Student: The target is a Vibrio tRNA (adenine-N6)-methyltransferase, with this sequence: MQHQALIERIPQLLEPDGVASFILPKAEGEDFIVLAKQAGLFVGRYCQVQPTTEKPVHRLLFELHLSPCLPVETRLVIREQQGYSEAFCQLTRDFYLKMS

The starting design is this antibody Fv: VH: QVQLTESGPGLVAPSQSLSITCTVSGFSLTNYAVHWVRQPPGKGLEWLVVIYINGNTDYNSALKSRLSISKDNSKSQVFLKMNSLQTDDTAMYYCARFPSFEYWGQGTTLTVSS VL: DIELTQSPATLSVTPGDSVSLSCRASQSVRSFLHWYQQKSHESPRLLIKYASQSASGIPSRFSGSGSGTDFTLSINSVETEDFGMYFCQQAYYYPWTFGGGTKLEIK

Predicted starting complex, target first:
């Protein structure tokens, strides 16, 4: 599993104020966070991602820090009954070109 | 080359205190957590404590009142202290590097005896 | 604390035999389970990390499987240097805990 090797490298690759960002499947992300905490890293922003309001969380987006920080938990729904959620649309609004 | 080496007093009387040093080379204590594990003669392994890269710690709760851990990053040393020693603290004491203890020291024996 | 129960306690085999060692956790440790070999008067040697990943330099005859609560270390065609003690260790909940061990000995 490459995740353990990556976590081992994070302290070596980050500046003291640096932040590492990750997107992982939910279960894999939960395990990654356990490993990161055991390495002494801190979780900053932490977002649970649902495809729709009716479907369970399937992805985690999160930040890891070398220094203590207050975690900020959020939830993002990608699609609602009528299309993309307002939060997802706002996140993507400034994209230059959308590919299909 | 990654190495960890434990050094300690060897023989200590009951009720006294222990100080053991783990000296590391081939890596920085600012990049890897270090753990202490002990093994009584002829018995299994018992996890004691970790010190993280930032100096935070977690202790085995059964021993927390008697243990302390610290480090000096510039000297590449981790220090384990244990108070109120009893004969059942007799064991081999190892330091090991996180993650998944691929690297262990050779251990140092502590005997607690009158 | 998570209890790890290893079975059998002793396994007597002839070189060339294939064997399986069991480790059962009292509650799920997901894949955070490691296997070690320890010979007399030596430090533990990591064999398998995270249930199924081979540690650096470990012969391919060693393999691990399982997740959650039930884990297996397999040794395909045991060699004379493989005799010794084998421990499992969980690294999901503090305190990290070790199994009581399986002794692999020559028949």
């Amino acid at each position: 599993m490459q995740h353990q090797a990556l976590i081992e490298r994070i302290p070596q690759l980050l500046e003291p104020d640096g932040v590492a960002s990750f997107i992982l499947p939910k279960a894999e992300g939960e395990d990654f966070i356990v490993l990161a905490k055991q390495a002494g890293l801190f979780v900053g922003r932490y977002c649970q991602v649902q495809p729709t309001t009716e479907k369970p969380v399937h992805r985690l987006l999160f930040e890891l820090h070398l220094s203590p920080c207050l975690p900020v938990e959020t939830r993002l729904v990608i699609r609602e009954q009528q299309g993309y959620s307002e939060a997802f649309c706002q996140l993507t609004r400034d994209f230059y070109l959308k590919m299909s | 080359q990654v190495q960890l080496t434990e050094s300690g007093p060897g023989l200590v009387a009951p009720s006294q205190s222990l100080s053991i040093t783990c000296t590391v080379s081939g890596f920085s204590l600012t990049n890897y957590a270090v753990h202490w594990v002990r093994q009584p003669p002829g018995k299994g392994l018992e996890w004691l404590v970790v010190i993280y890269i930032n100096g935070n710690t977690d202790y085995n709760s059964a021993l927390k009142s008697r243990l302390s851990i610290s480090k000096d990053n510039s000297k590449s040393q981790v220090f384990l202290k244990m108070n109120s020693l009893q004969t059942d603290d007799t064991a081999m004491y190892y330091c090991a590097r996180f993650p998944s203890f691929e690297y262990w020291g050779q251990g140092t024996t502590l005997t607690v005896s009158s | 604390d998570i209890e790890l129960t290893q079975s059998p306690a002793t396994l007597s085999v002839t070189p060339g035999d294939s064997v399986s060692l069991s480790c059962r956790a009292s509650q799920s440790v997901r894949s955070f389970l490691h296997w070690y070999q320890q010979k007399s008067h030596e430090s533990p040697r990591l064999l398998i990390k995270y249930a199924s990943q081979s540690a650096s330099g470990i012969p391919s005859r060693f393999s691990g499987s399982g997740s959650g609560t039930d884990f297996t270390l397999s040794i395909n065609s045991v060699e004379t240097e493989d005799f010794g003690m084998y421990f499992c260790q969980q690294a999901y909940y503090y305190p990290w805990t070790f199994g009581g061990g399986t002794k692999l000995e020559i028949k």

How does it sit?

Tutor: Every structure and binding outcome here is computed by a model, not measured. Numbering runs sequentially along each chain, not by an antibody scheme.

The light chain follows one target helix. Light R30 forms a salt bridge with target D31, while light F32, Y50 and Y92 cover the patch around target V34 and L35. Target Q38 lies among light A91, light W96, heavy Y52 and heavy F98. The heavy loops also reach E8, P11 and Q12 on another target helix.

Student: Light Y50 rests against target Q4 and L35, and light Y94 grazes target Q38. What happens with light Y50→F and Y94→F?

Tutor: That design is a poorer predicted binder, so the start remains the current lead. Light F50 keeps both contacts and adds target M1, while light F94 has no lasting contact. One or both hydroxyls may be useful near these glutamines.

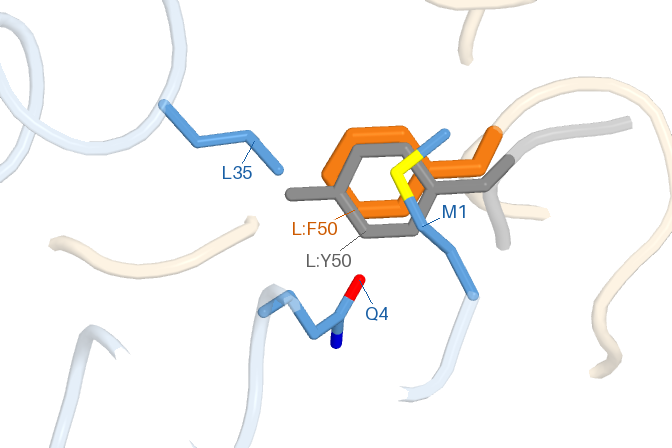
Light Y50→F beside target M1, Q4 and L35, with the old side chain gray, the new one orange and target residues blue. Throughout, dashed lines are the polar contacts of just the one model drawn; some don't hold up in repeat predictions, and the text doesn't count them.

Student: And heavy I53→L with light R30→S? The isoleucine touches target P11; the arginine pairs with target D31 and hydrogen-bonds to the target A27 backbone.

Tutor: The pair is predicted to be strongly deleterious. No reliable pose emerges, but serine presumably lacks the reach and charge to replace arginine.

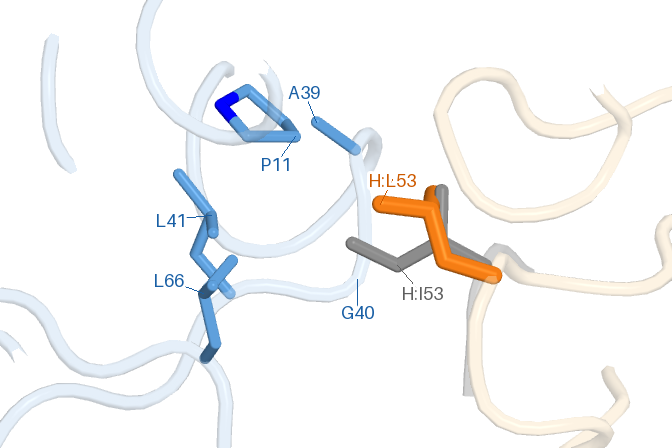
Heavy I53→L, laid onto the earlier pose, near target P11, A39, G40, L41 and L66.

Student: Light A91 hydrogen-bonds to target Q38 through its backbone, and light Y92 touches target V34. What about light A91→T and Y92→E?

Tutor: They give a far poorer predicted binder, with uncertain placement. Threonine might crowd target Q38, or glutamate might be repelled by the acidic residues on that helix.

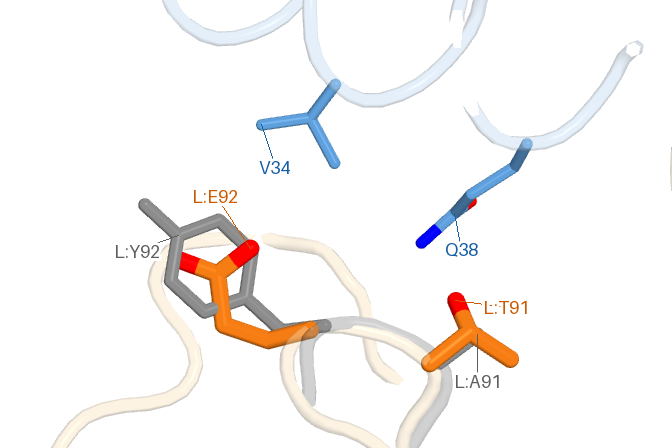
Light A91→T and Y92→E, laid onto the earlier pose, near target V34 and Q38.

Student: What of heavy N31→H and F98→W? The asparagine meets target Q12, and the phenylalanine target Q38 and A39.

Tutor: Together they are predicted to be beneficial, and this becomes the current lead. Heavy H31 touches target P11 as well as Q12, and heavy W98 hydrogen-bonds to target Q38. Either added contact could explain the gain.

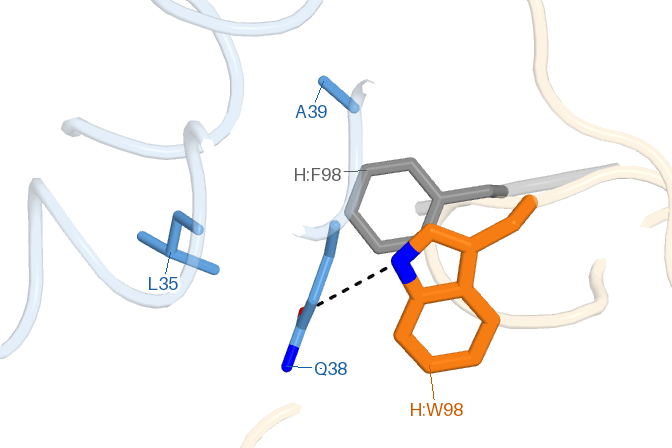
Heavy F98→W beside target L35, Q38 and A39.

Student: Heavy Y32 now just brushes target Q12, and light Y50 still meets target Q4 and L35. How do heavy Y32→W and light Y50→D fare?

Tutor: The design is a poorer predicted binder. Heavy W32 only grazes target E8, light D50 loses steady contact, and heavy W98 loses its hydrogen bond. Despite gains elsewhere, a short, charged aspartate probably covers target L35 badly.

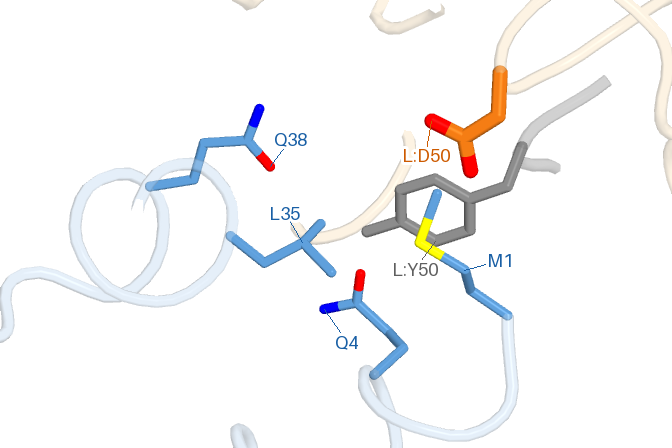
Light Y50→D beside target M1, Q4, L35 and Q38.

Student: What about reverting with heavy W98→F, alongside light Q53→E? The tryptophan hydrogen-bonds to target Q38; the glutamine skims target Q2 and Q4.

Tutor: This is a better predicted binder and becomes the current lead, retaining heavy H31. Heavy F98 contacts target L35, Q38 and A39, and light E53 hydrogen-bonds to the target M1 backbone. A carboxylate may suit the target's amino terminus, though either mutation could be responsible.

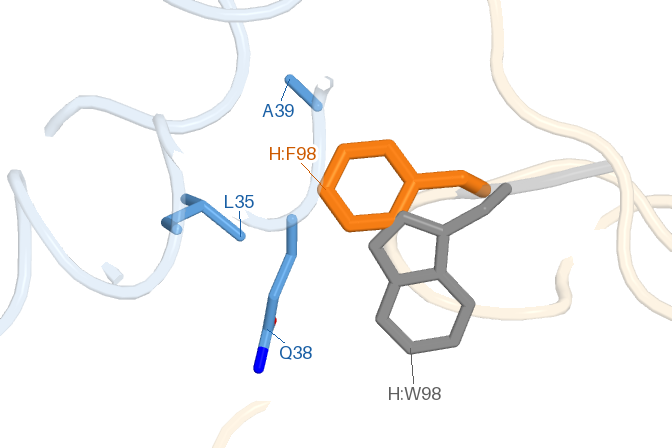
Heavy W98→F beside target L35, Q38 and A39.

Student: Suppose light E53→Q changes that partner of target M1, while light Y94→F changes the ring grazing target Q38?

Tutor: The predicted effect is strongly deleterious. Light Q53 hydrogen-bonds to target Q4 instead, light F94 makes no stable contact, and heavy F98 leaves target L35. The hold on the terminus, the tyrosine hydroxyl, or both may matter.

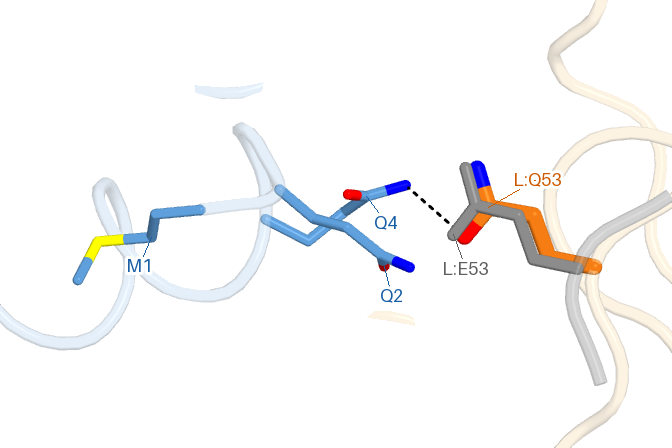
Light E53→Q beside target M1, Q2 and Q4.

Student: Light R30 now pairs with target E30 and D31, and light Y50 touches target M1, Q4 and L35. What do light R30→Q and Y50→Q do?

Tutor: They make a much poorer predicted binder, without a dependable pose. Glutamine offers neither a positive charge nor an aromatic face, so both sites plausibly suffer.

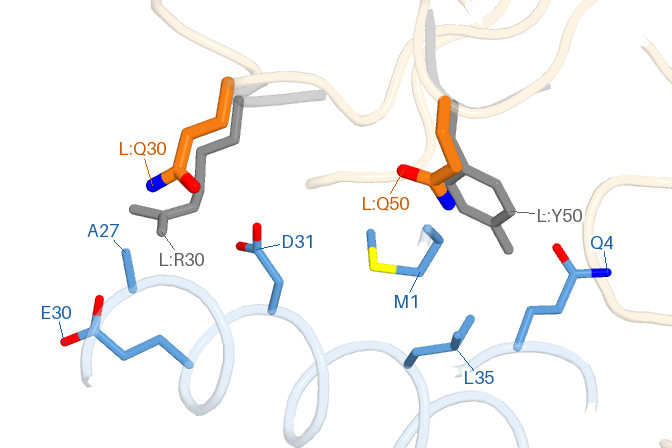
Light R30→Q and Y50→Q, laid onto the earlier pose, near target M1, Q4, E30, D31 and L35.

Student: And heavy Y52→Q with heavy P99→Y? The tyrosine lies against target Q38 and G40, the proline against target Q4 and E8.

Tutor: These are predicted to be highly deleterious. Heavy Q52 keeps only target G40, and heavy Y99 only target E8. Heavy S100 gains hydrogen bonds to target E8, but heavy F98 loses target L35 and Q38. Replacing proline may reshape that loop.

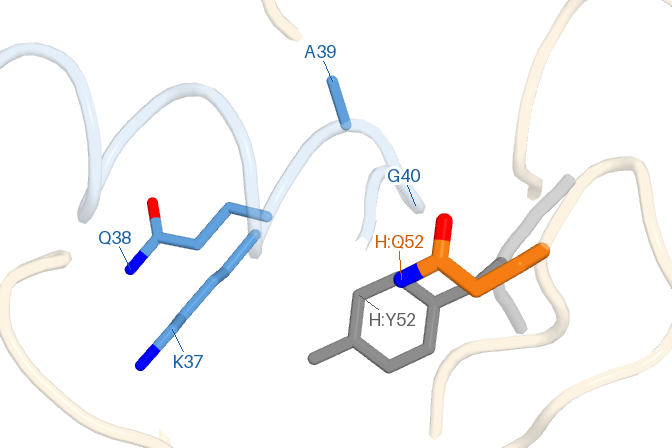
Heavy Y52→Q beside target K37, Q38, A39 and G40.

Student: Light R30 holds target E30 and D31, and light W96 flanks target Q38. What follows from light R30→G and W96→Q?

Tutor: A far poorer predicted binder results, and its placement is unclear. It probably gives up both the salt bridges and an aromatic wall beside target Q38.

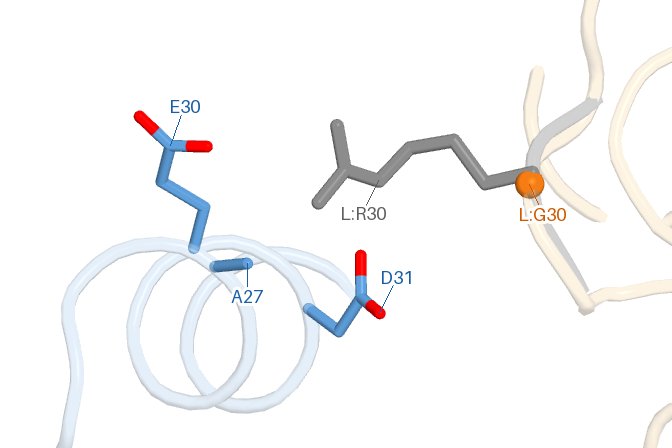
Light R30→G, laid onto the earlier pose, near target A27, E30 and D31.

Student: Heavy A33 scarcely reaches target Q38, while light E53 bonds to target M1. How about heavy A33→K and light E53→Q?

Tutor: That combination is predicted to be strongly deleterious, with no trustworthy pose. Lysine may not fit where alanine sits, and the bond to the terminus may be lost.

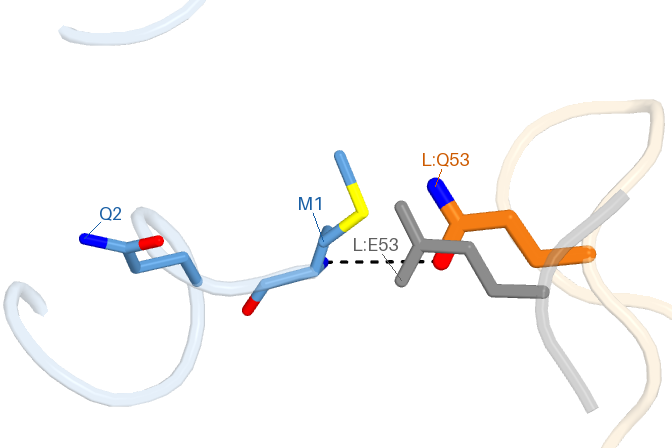
Light E53→Q beside target M1 and Q2.

Student: What about light R30→M and Y94→R, at the salt bridges and the faint contact with target Q38, respectively?

Tutor: The design is a much poorer predicted binder and cannot be placed reliably. Methionine has length but no charge, and an arginine elsewhere apparently does not compensate.

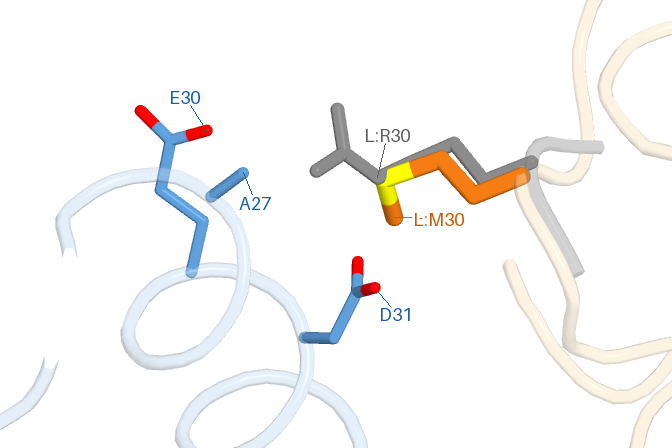
Light R30→M, laid onto the earlier pose, near target A27, E30 and D31.

Student: And heavy Y52→G with light R30→H? The ring touches target Q38 and G40; the arginine holds target A27, E30 and D31.

Tutor: The prediction is strongly deleterious, with no settled pose. Glycine removes a whole side chain, and histidine is probably too short and too weakly charged for the acidic pair.

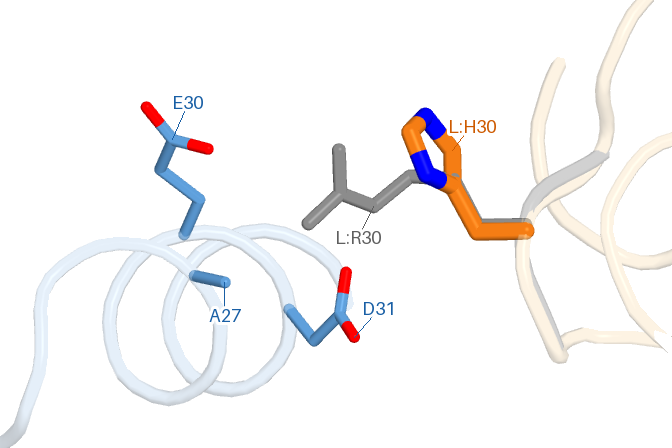
Light R30→H, laid onto the earlier pose, near target A27, E30 and D31.

Student: Heavy S100 skims target Q4, as light Y94 does target Q38. What comes of heavy S100→D and light Y94→W?

Tutor: They yield a far poorer predicted binder. Neither new residue holds a contact, and heavy H31, Y32 and F98 slip off target P11, E8 and L35, respectively. Even peripheral residues may help seat their neighbours.

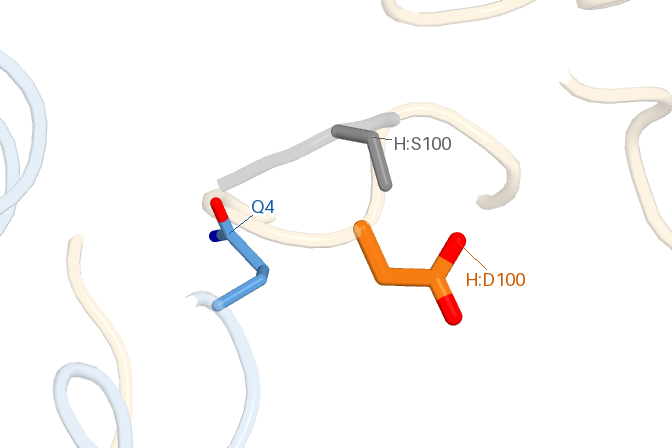
Heavy S100→D beside target Q4.

Student: Heavy Y52 meets target Q38 and G40, and light Y92 meets target V34. What about heavy Y52→K and light Y92→R?

Tutor: The pair is predicted to be beneficial and joins the current lead. Heavy K52 spans target Q38, A39 and G40, and light R92 keeps target V34. Heavy I53 gains contacts with target A39 and L41, including a backbone-to-backbone hydrogen bond with the former. Lysine may let the loop settle against the helix end, and arginine may complement the helix's acidic residues, but their contributions cannot be separated.

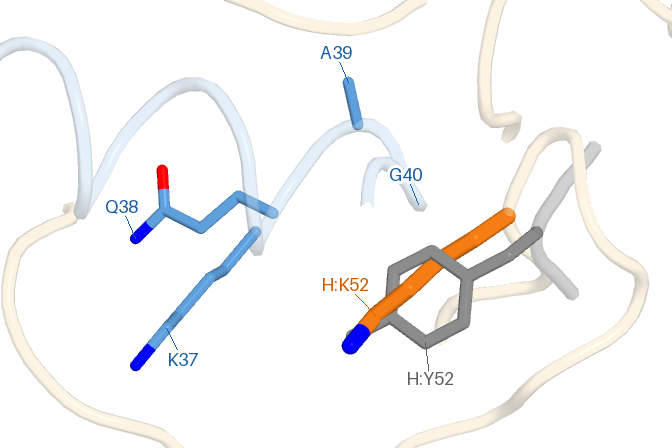
Heavy Y52→K beside target K37, Q38, A39 and G40.

Student: Heavy I53 now nestles among target P11, A39, G40 and L41, while heavy S100 brushes target Q4. How do heavy I53→V and S100→K fare?

Tutor: They make a poorer predicted binder. Heavy V53 only grazes target A39, heavy K100 finds no steady partner, and neighbouring contacts rearrange. Valine may be too small for the niche.

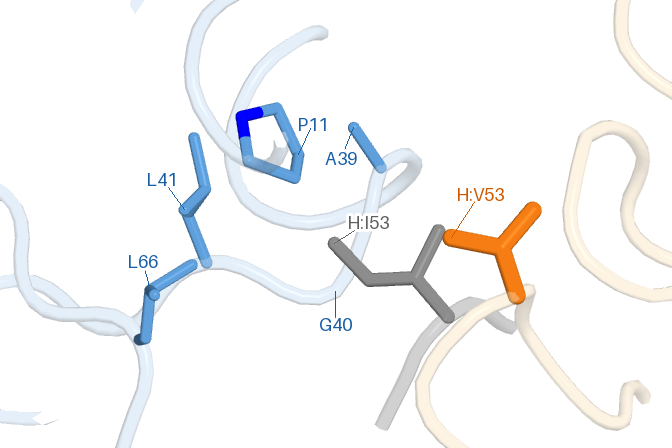
Heavy I53→V beside target P11, A39, G40, L41 and L66.

Student: And light R30→M with light S54→G? The arginine pairs with target E30 and D31; the serine has no regular target contact.

Tutor: This is predicted to be highly deleterious, leaving the pose unresolved. Lost salt bridges are the likeliest cause, although glycine could also loosen its own loop.

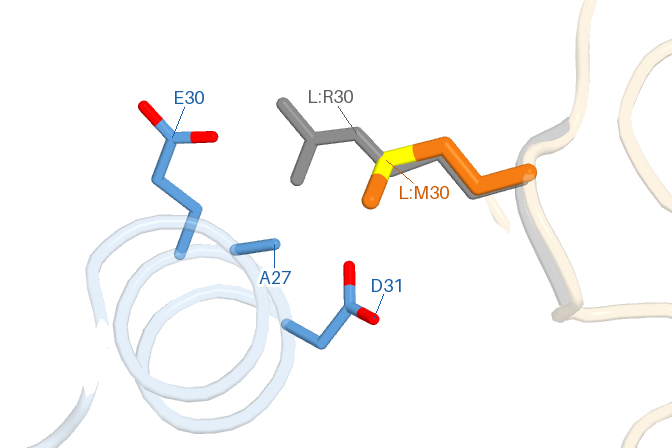
Light R30→M, laid onto the earlier pose, near target A27, E30 and D31.

Student: Heavy I53 bonds to the target A39 backbone, and light Y94 now leans on target Q38. What of heavy I53→P and light Y94→I?

Tutor: That design is a much poorer predicted binder. Heavy P53 hardly reaches target A39, and light I94 has no persistent contact. Proline lacks a backbone NH and restricts the loop, which may prevent the backbone pairing.

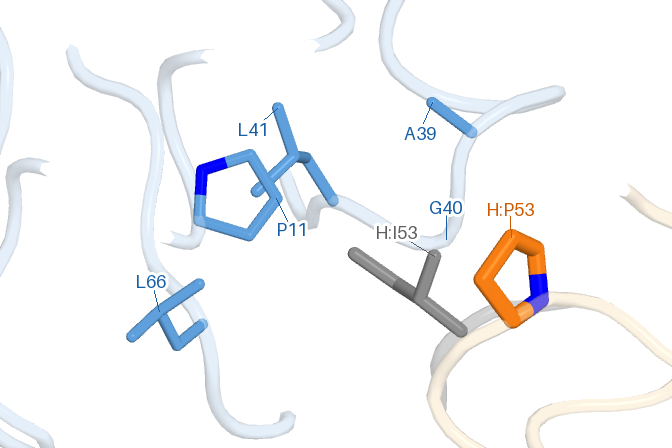
Heavy I53→P beside target P11, A39, G40, L41 and L66.

Student: Which design is best overall?

Tutor: The one carrying heavy N31→H and Y52→K with light Q53→E and Y92→R. It is a far better predicted binder than the start, with moderate confidence in its modelled interface.

Its sequence is: VH: QVQLTESGPGLVAPSQSLSITCTVSGFSLTHYAVHWVRQPPGKGLEWLVVIKINGNTDYNSALKSRLSISKDNSKSQVFLKMNSLQTDDTAMYYCARFPSFEYWGQGTTLTVSS VL: DIELTQSPATLSVTPGDSVSLSCRASQSVRSFLHWYQQKSHESPRLLIKYASESASGIPSRFSGSGSGTDFTLSINSVETEDFGMYFCQQARYYPWTFGGGTKLEIK

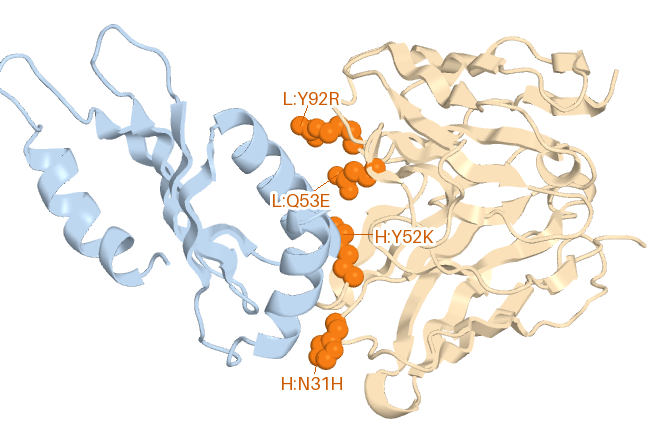
The final complex, with the target pale blue, the binder pale orange and side chains that differ from the start as orange spheres.

Student: So what does this target want from a binder?

Tutor: Mutations come in pairs here, so individual preferences are inferences. The predictions favor arginine at light 30, facing target E30 and D31; every design replacing it fares far worse. They favor aromatic rings around target Q38, from heavy F98 and light Y94 and W96, with small light A91 supplying a backbone hydrogen bond. Light F32 and Y50 cover target V34 and L35.

At the helix end, they favor lysine at heavy 52 and isoleucine at heavy 53. At the edges, they favor histidine at heavy 31, glutamate at light 53 by the target's amino terminus, and arginine at light 92.

They disfavor designs that replace light Y50, light Y94, heavy I53 or heavy P99, put glutamate at light 92 or lysine at heavy 33, or add either charge at heavy 100.